Researcher: The target is a glyoxalase from Pseudomonadota, possibly a single domain of it, and the binder is an antibody Fv.

Target: MIGYITLGSDDPHGAAPFYDAVFGALGGTRSHTTETLAAWDFGPLRPQVMLTVPFEGAAASGNGSMVALMAPDPETVDRVHALALNQGAADEGAPGPRGPDFYAGYFRTPDGHKMNLFAVG

Starting design: VH: QVQLQQSGSEMARPGASVKLPCKASGDSNNMYSIHWVKQRHGHGPEWIGNINYLFEKTNYAEKFKNKVTLTVDRSSRTVYMHLSRLTSEDSAVYYCTRYSIKDGFAYWGQGTSLTVSS VL: DILMTQTPLSLPVSLGDQASISCRSSQNLLDADGNSLLEWYLQRPGQSPKLLIYKASNRASGVPDRFSGSGSGTDFTLKISRVEAEDLGIYYCFQVLRIPLTFGGGTKLEIK

Predicted complex (target, then binder):
């Protein structure tokens, strides 16, 4: 079971409002904030997502890494993807069908992390 | 290598119900769906519906909505197709096939031949 | 529902001939990435369908290069450059974009 995921950020406190908006639309709440860390909680027995200043060097995302955010339906995928772009994310693939039972939209956070929003079926 | 195991043949009487298995092996990825296809002898294939293995979300073609129920048994890695109120029109070969974003529909079961007769 | 229309219904050939099968969809099959979600299958008597082509033009693993798919959107073609005996059977196109998923009516490739 995944307990938490960390994503690098040079300024977690300054970046937090973006994640407040996107994660908040999916039921997440910011549970912890320090000068070097911000964390969001998605309820009991669900993984936390944390932004953290790297121990050394500048923050960077790993090539091929992506956090997939589950939405209940395609309408929510569309809405939250648009919200992410409005909040400063880069578009990495507009929402739409990508197979018979997979609906997804892709974006890159201001910190450079690739994510998607998806709904099954 | 992904393999889908189906029973070879099943027999039933009109009005009964049957439960057709599709067991997946050879893959640790759980993010896929199982789709079912009906093919009557001498006819083209016909999509019945699907179930997502991980989230258990189902979709059915309209003509099968009151005939078919799809379920997952995770302990056996098996998807079941439940057919109810059988008639002779349900006599067919039933294929399962696996869809994933990586592989598409590359993997098919060998089919189960269902015979409904009195 | 998306209607899939195949032509011809029957295609008699001699071994070694080129064969060409057409499939048209009643709606555009492009997904959000610009891929046409159209597949081609061969079904030999008594066997399950075998995937030949996915996303309109990509050969499935193990499929000989004499099979090629082309087209985009609503009009698609499967070509077999030199027909072999193992290629005989019924070919189906299959749209995998929108539920309910739908097959074409089939094209029987047979010796004339």
């Amino acid at each position: 079971m995944i307990g938490y995921i960390t994503l690098g950020s040079d300024d977690p406190h300054g970046a937090a409002p973006f994640y407040d908006a996107v994660f908040g639309a999916l039921g997440g709440t910011r549970s912890h904030t320090t000068e070097t860390l911000a964390a969001w909680d998605f309820g009991p027995l669900r993984p936390q997502v944390m932004l953290t200043v790297p121990f050394e060097g500048a923050a960077a995302s790993g090539n091929g890494s992506m956090v997939a955010l589950m939405a209940p339906d395609p309408e929510t995928v569309d809405r939250v993807h648009a919200l992410a772009l409005n909040q400063g994310a880069a578009d990495e693939g507009a929402p739409g069908p990508r197979g018979p039972d997979f609906y997804a939209g892709y974006f890159r956070t201001p910190d450079g992390h690739k994510m998607n929003l998806f709904a099954v079926g | 290598q992904v393999q889908l195991q189906q029973s070879g043949s099943e027999m039933a009487r009109p009005g009964a119900s049957v439960k057709l298995p599709c067991k997946a092996s050879g893959d640790s990825n759980n993010m896929y769906s199982i789709h079912w296809v009906k093919q009557r002898h001498g006819h083209g294939p016909e999509w019945i519906g699907n179930i997502n293995y991980l989230f258990e979300k189902t979709n059915y073609a309209e003509k099968f909505k009151n005939k078919v129920t799809l379920t997952v048994d995770r302990s056996s890695r098996t998807v079941y197709m439940h057919l109810s109120r059988l008639t002779s029109e349900d006599s067919a070969v039933y294929y399962c096939t696996r869809y994933s974003i990586k592989d598409g529909f590359a993997y098919w079961g060998q089919g189960t031949s269902l015979t409904v007769s009195s | 529902d998306i209607l899939m229309t195949q032509t011809p219904l029957s295609l008699p050939v001699s071994l070694g001939d080129q064969a060409s099968i057409s499939c048209r969809s009643s709606q555009n099959l492009l997904d959000a990435d610009g891929n046409s979600l159209l597949e081609w299958y061969l079904q030999r008597p008594g066997q399950s369908p075998k995937l030949l082509i996915y996303k309109a033009s990509n050969r499935a693993s193990g499929v000989p290069d004499r099979f090629s798919g082309s087209g985009s959107g609503t009009d698609f073609t499967l070509k077999i450059s030199r027909v072999e005996a193992e290629d005989l059977g019924i070919y189906y196109c299959f749209q995998v974009l929108r539920i309910p998923l739908t097959f074409g009516g089939g094209t029987k490739l047979e010796i004339k």

Where is the site?

Modeller: It spans strand and loop residues: G96 through F102, plus M70, A94, F118, V120 and G121. Numbering is sequential along each chain. Binder residues are labelled heavy or light, and unlabelled ones are the target's. Every structure here is modelled, and every verdict on binding is a prediction from an interface score, not a measurement. Each step is compared with the parent, the best design so far.

Researcher: What does heavy F55Y in CDR-H2 do?

Modeller: It is predicted to be advantageous and becomes the parent. The tyrosine keeps phenylalanine's contact with M70 and V120 but leaves F118. Heavy H35 replaces heavy S33 in hydrogen bonding to D101, and heavy N59 gains a bond to the G121 backbone. Some packing is lost elsewhere, so the benefit may come from the interface resettling.

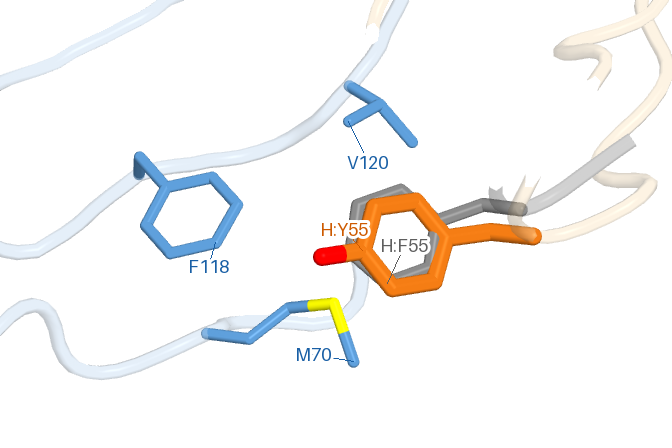
Heavy F55Y beside M70, F118 and V120, with the old side chain gray, the new one orange and target residues blue. Each close-up shows one of several predicted models, with close polar atoms joined by dashes; the text counts only contacts that most of the models share.

Researcher: And light V96T in CDR-L3?

Modeller: That is a poorer predicted binder, so valine stays. Valine rests against P100, whereas threonine only grazes G99 and P100, and the hydrogen bonds from heavy H35 and heavy N59 disappear. A hydroxyl probably suits the nonpolar proline ring less well than a methyl does.

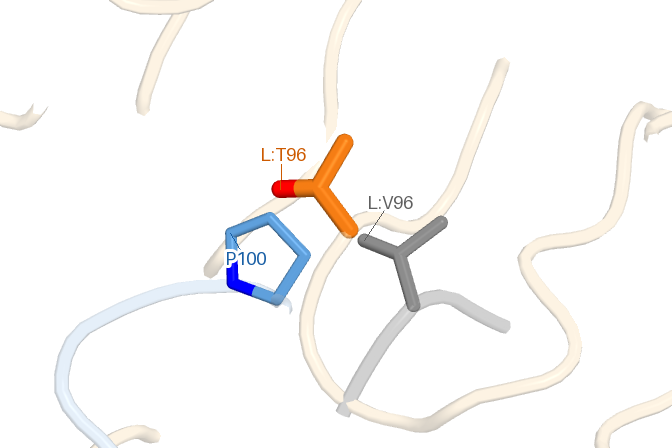
Light V96T near P100.

Researcher: What about heavy I101F + heavy F105L + light L97F, in the CDR3 loops?

Modeller: The set is predicted to be severely damaging and is dropped. In the parent, heavy I101 skims R98 and G99, heavy F105 meets P100, and light L97 meets P97. The variant has no reliable placement on the target, so no single change can be blamed.

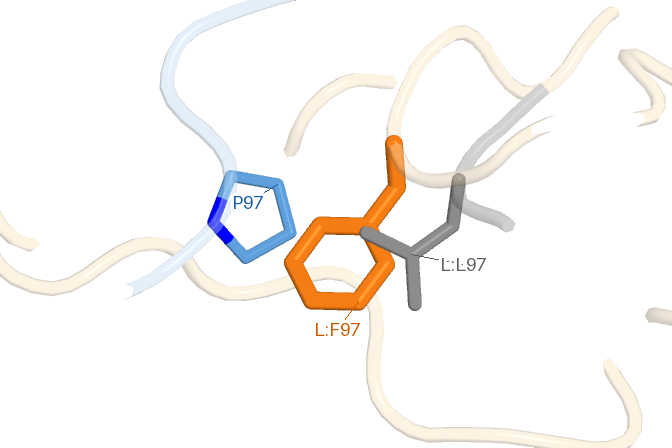
Light L97F near P97.

Researcher: How does heavy K57T in CDR-H2 fare?

Modeller: It is predicted to weaken binding, and lysine stays. Lysine lies along V120 and hydrogen bonds to its backbone, which the shorter threonine seems unable to reach. The bonds from heavy H35 to D101 and heavy N59 to G121 go too.

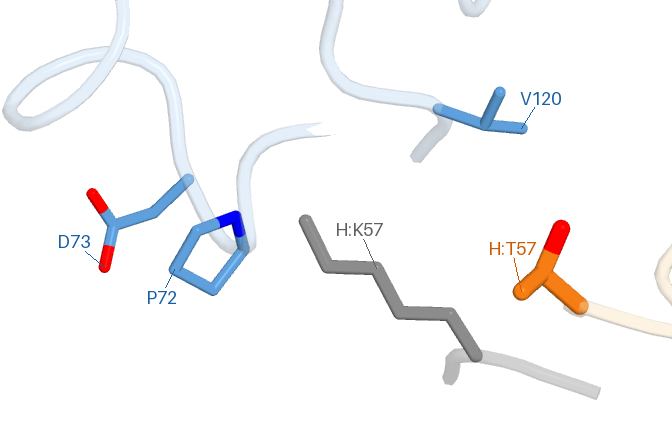
Heavy K57T with P72, D73 and V120.

Researcher: What comes of heavy A106F in CDR-H3?

Modeller: It is superior by the score and is carried forward. Alanine has no lasting target contact, but phenylalanine settles against P100 as heavy H35 and heavy F105 let go of it. Heavy M31 also reaches F118. Aromatic faces pair well with proline rings, and this position may offer a better angle.

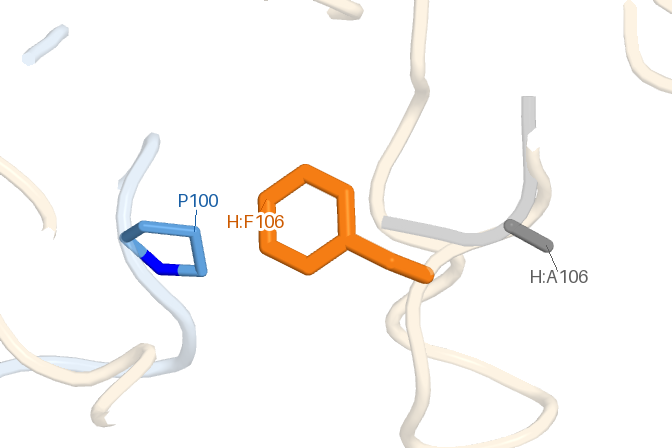
Heavy A106F near P100.

Researcher: And heavy Y32F + light D31S, in the CDR1 loops?

Modeller: The pair is predicted to be helpful and joins the parent. Heavy position 32 has no consistent target contact either way, and light position 31 just brushes P97 before and after. Heavy M31 loses contact with F102, and light L37 with G99. The contacts don't explain the gain, and neither change is tested alone.

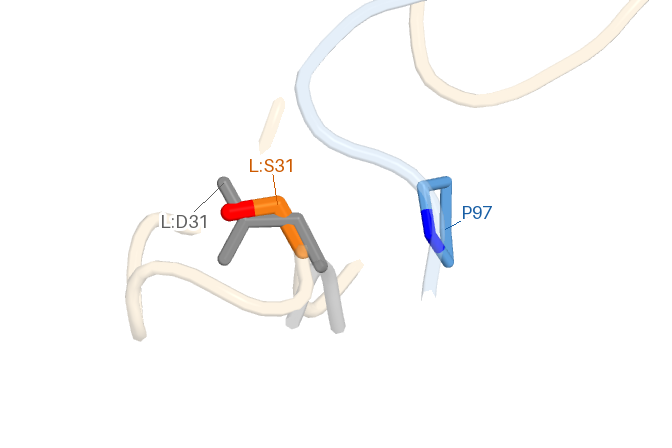
Light D31S near P97.

Researcher: What does light S36N in CDR-L1 do?

Modeller: It is predicted to be harmless but brings no gain, so the parent stands. Neither small polar side chain holds a contact with the target, although light D33 gains packing against R98.

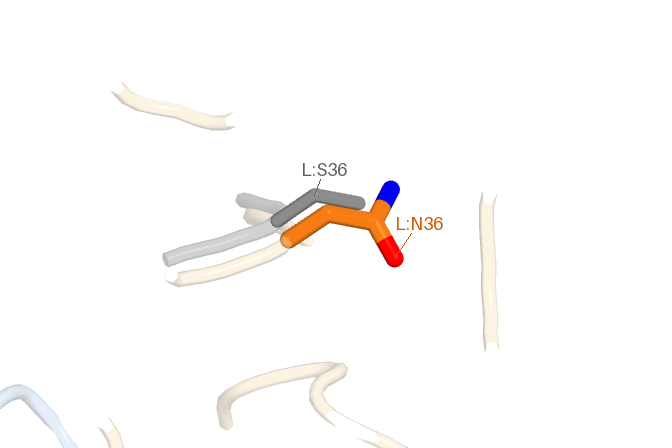
Light S36N, with no target residue close enough to draw.

Researcher: And light I99L in CDR-L3?

Modeller: It is predicted to be tolerated, about level with the parent, and is not kept. Both isomers sit at the fringe of P100 and G121, so their branching probably matters little. Added contacts from light D33 to R98 and light L37 to G99 bring no clear benefit.

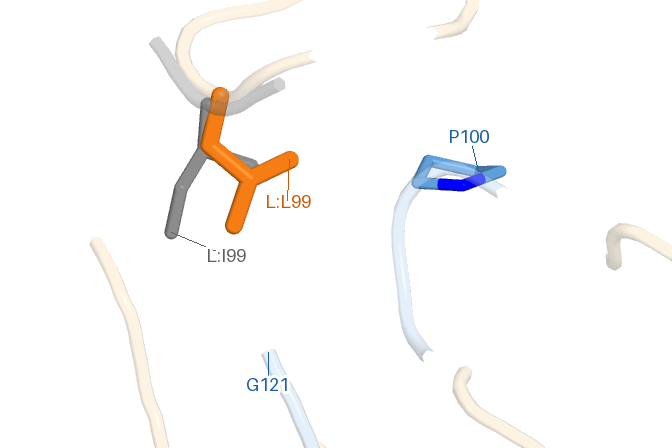
Light I99L near P100 and G121.

Researcher: How about heavy N50G + heavy Y55D + heavy I101L?

Modeller: That is inferior by the score and is set aside. Glycine gives up asparagine's faint contact with D101 and G121, while leucine meets F102 as isoleucine does. Aspartate leaves M70 and hardly reaches V120, and heavy K57 and heavy N59 lose their backbone bonds. A short, charged side chain on a hydrophobic patch is a plausible cause, though it is not isolated.

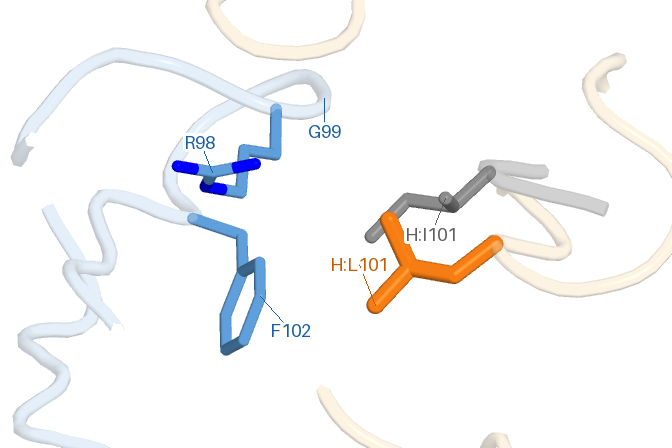
Heavy I101L with R98, G99 and F102.

Researcher: And heavy K57L + light S31W + light V96L?

Modeller: This is a far poorer predicted binder, and the parent stands. Beforehand, heavy K57 bonds to the V120 backbone, light S31 brushes P97, and light V96 skirts G99 and P100. Afterwards the model finds no dependable pose. Leucine's side chain cannot hydrogen bond, and the larger light-chain residues may crowd the site, but these effects cannot be separated.

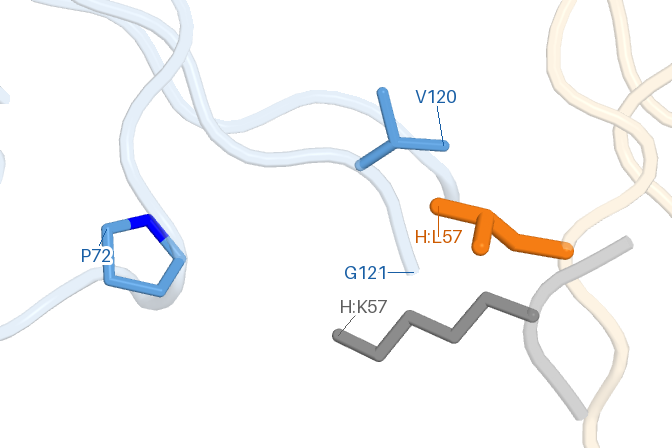
Heavy K57L with P72, V120 and G121.

Researcher: What of heavy Y99F + heavy I101Q + light R98Y, in the CDR3 loops?

Modeller: Together they are predicted to strengthen binding and form the new parent. Heavy F99 keeps the tyrosine's contact with P100, though not with G99. Heavy Q101 trades isoleucine's packing against F102 for a hydrogen bond to the R98 backbone. Light Y98 lies against P97, where arginine has no stable contact. An amide for exposed backbone and a ring for proline both make chemical sense, but the credit belongs to the set.

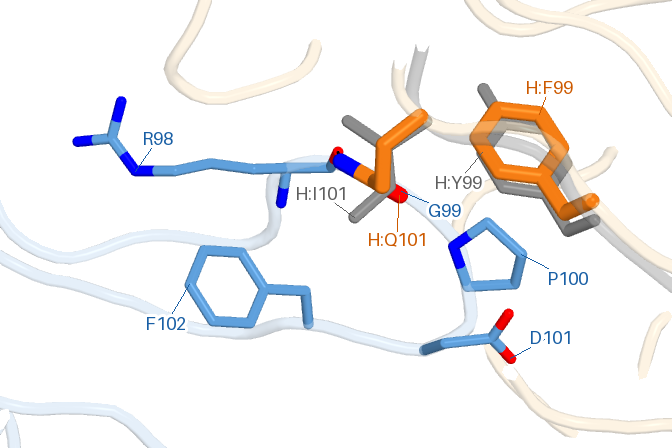
Heavy Y99F + heavy I101Q with R98, G99, P100, D101 and F102.

Researcher: What does light D33E in CDR-L1 do?

Modeller: It is predicted to be neutral, so aspartate stays. The longer glutamate still lies against R98 but loses the salt bridge. That suggests the exact pairing is dispensable, at least while the negative charge remains nearby.

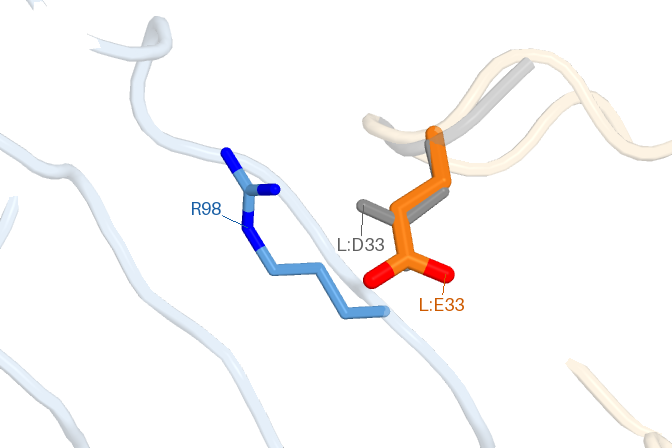
Light D33E near R98.

Researcher: And heavy F99L in CDR-H3?

Modeller: It is predicted to be harmful and is not kept. Leucine still meets P100 and adds D101, but heavy Q101 loses its bond to the R98 backbone. A flat ring may cover the proline better and help hold the loop in place.

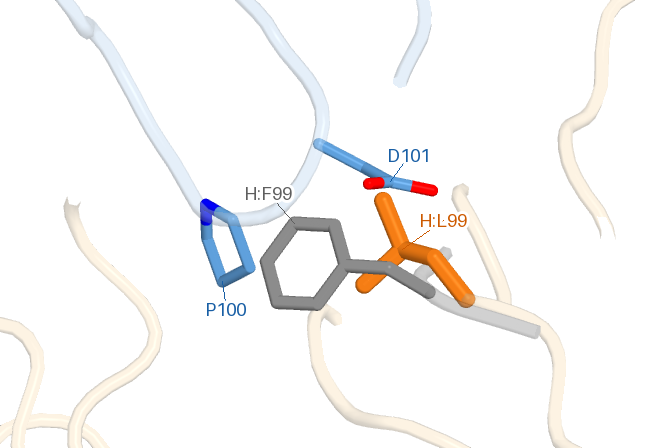
Heavy F99L near P100 and D101, with the old binder laid onto the new pose.

Researcher: How does heavy Y55I + light A32M + light L97V fare?

Modeller: The combination is inferior by the score, so the parent stays. Heavy I55 still meets M70 and V120, and light V97 still meets P97. Light M32 keeps alanine's contacts with G96 and R98 and its backbone bond to P97, and also reaches G93. With those contacts preserved, the cause of the loss is unclear.

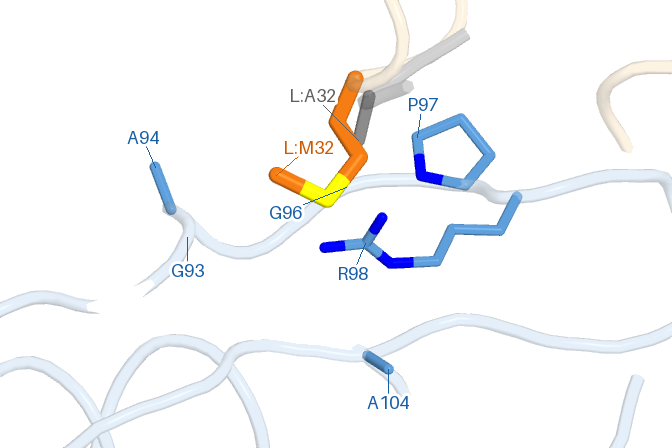
Light A32M with G93, A94, G96, P97, R98 and A104.

Researcher: Which design is best overall?

Modeller: The current parent, with heavy Y32F + heavy F55Y + heavy Y99F + heavy I101Q + heavy A106F + light D31S + light R98Y. It is a far better predicted binder than the start, and its modelled interface is confident.

Final design: VH: QVQLQQSGSEMARPGASVKLPCKASGDSNNMFSIHWVKQRHGHGPEWIGNINYLYEKTNYAEKFKNKVTLTVDRSSRTVYMHLSRLTSEDSAVYYCTRFSQKDGFFYWGQGTSLTVSS VL: DILMTQTPLSLPVSLGDQASISCRSSQNLLSADGNSLLEWYLQRPGQSPKLLIYKASNRASGVPDRFSGSGSGTDFTLKISRVEAEDLGIYYCFQVLYIPLTFGGGTKLEIK

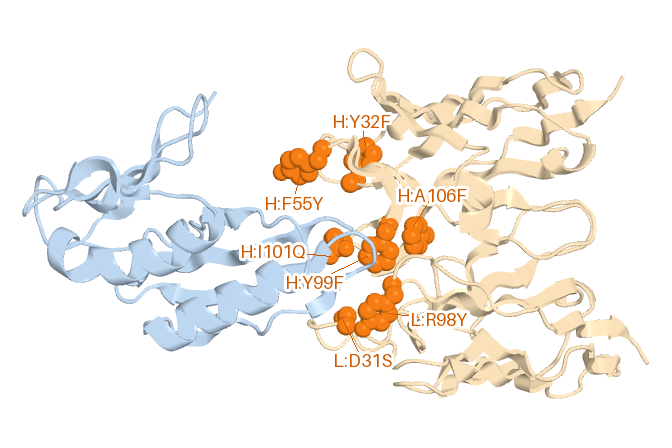
The whole final complex, with the target pale blue, the binder pale orange and side chains that differ from the start as orange spheres.

Researcher: So what does this target want from a binder?

Modeller: The predictions favor nonpolar cover for its prolines: aromatic heavy F99 and heavy F106 at P100, and light L97 and light Y98 at P97, though those light residues are never tested alone. At the hydrophobic M70 and V120 patch, they favor heavy Y55 over phenylalanine.

Around that packing, they favor hydrogen bonds to the target's backbone, from heavy K57 to V120, heavy N59 to G121, heavy Q101 to R98, and light A32's own backbone to P97. Heavy H35 bonds to D101, and either acidic residue serves at light position 33, beside R98.

They argue against threonine at heavy 57 or light 96, and against leucine in place of the ring at heavy 99. Less firmly, since these come only in combinations, they disfavor losing the ring at heavy 55 or adding bulk at light positions 31, 32, 96 and 97.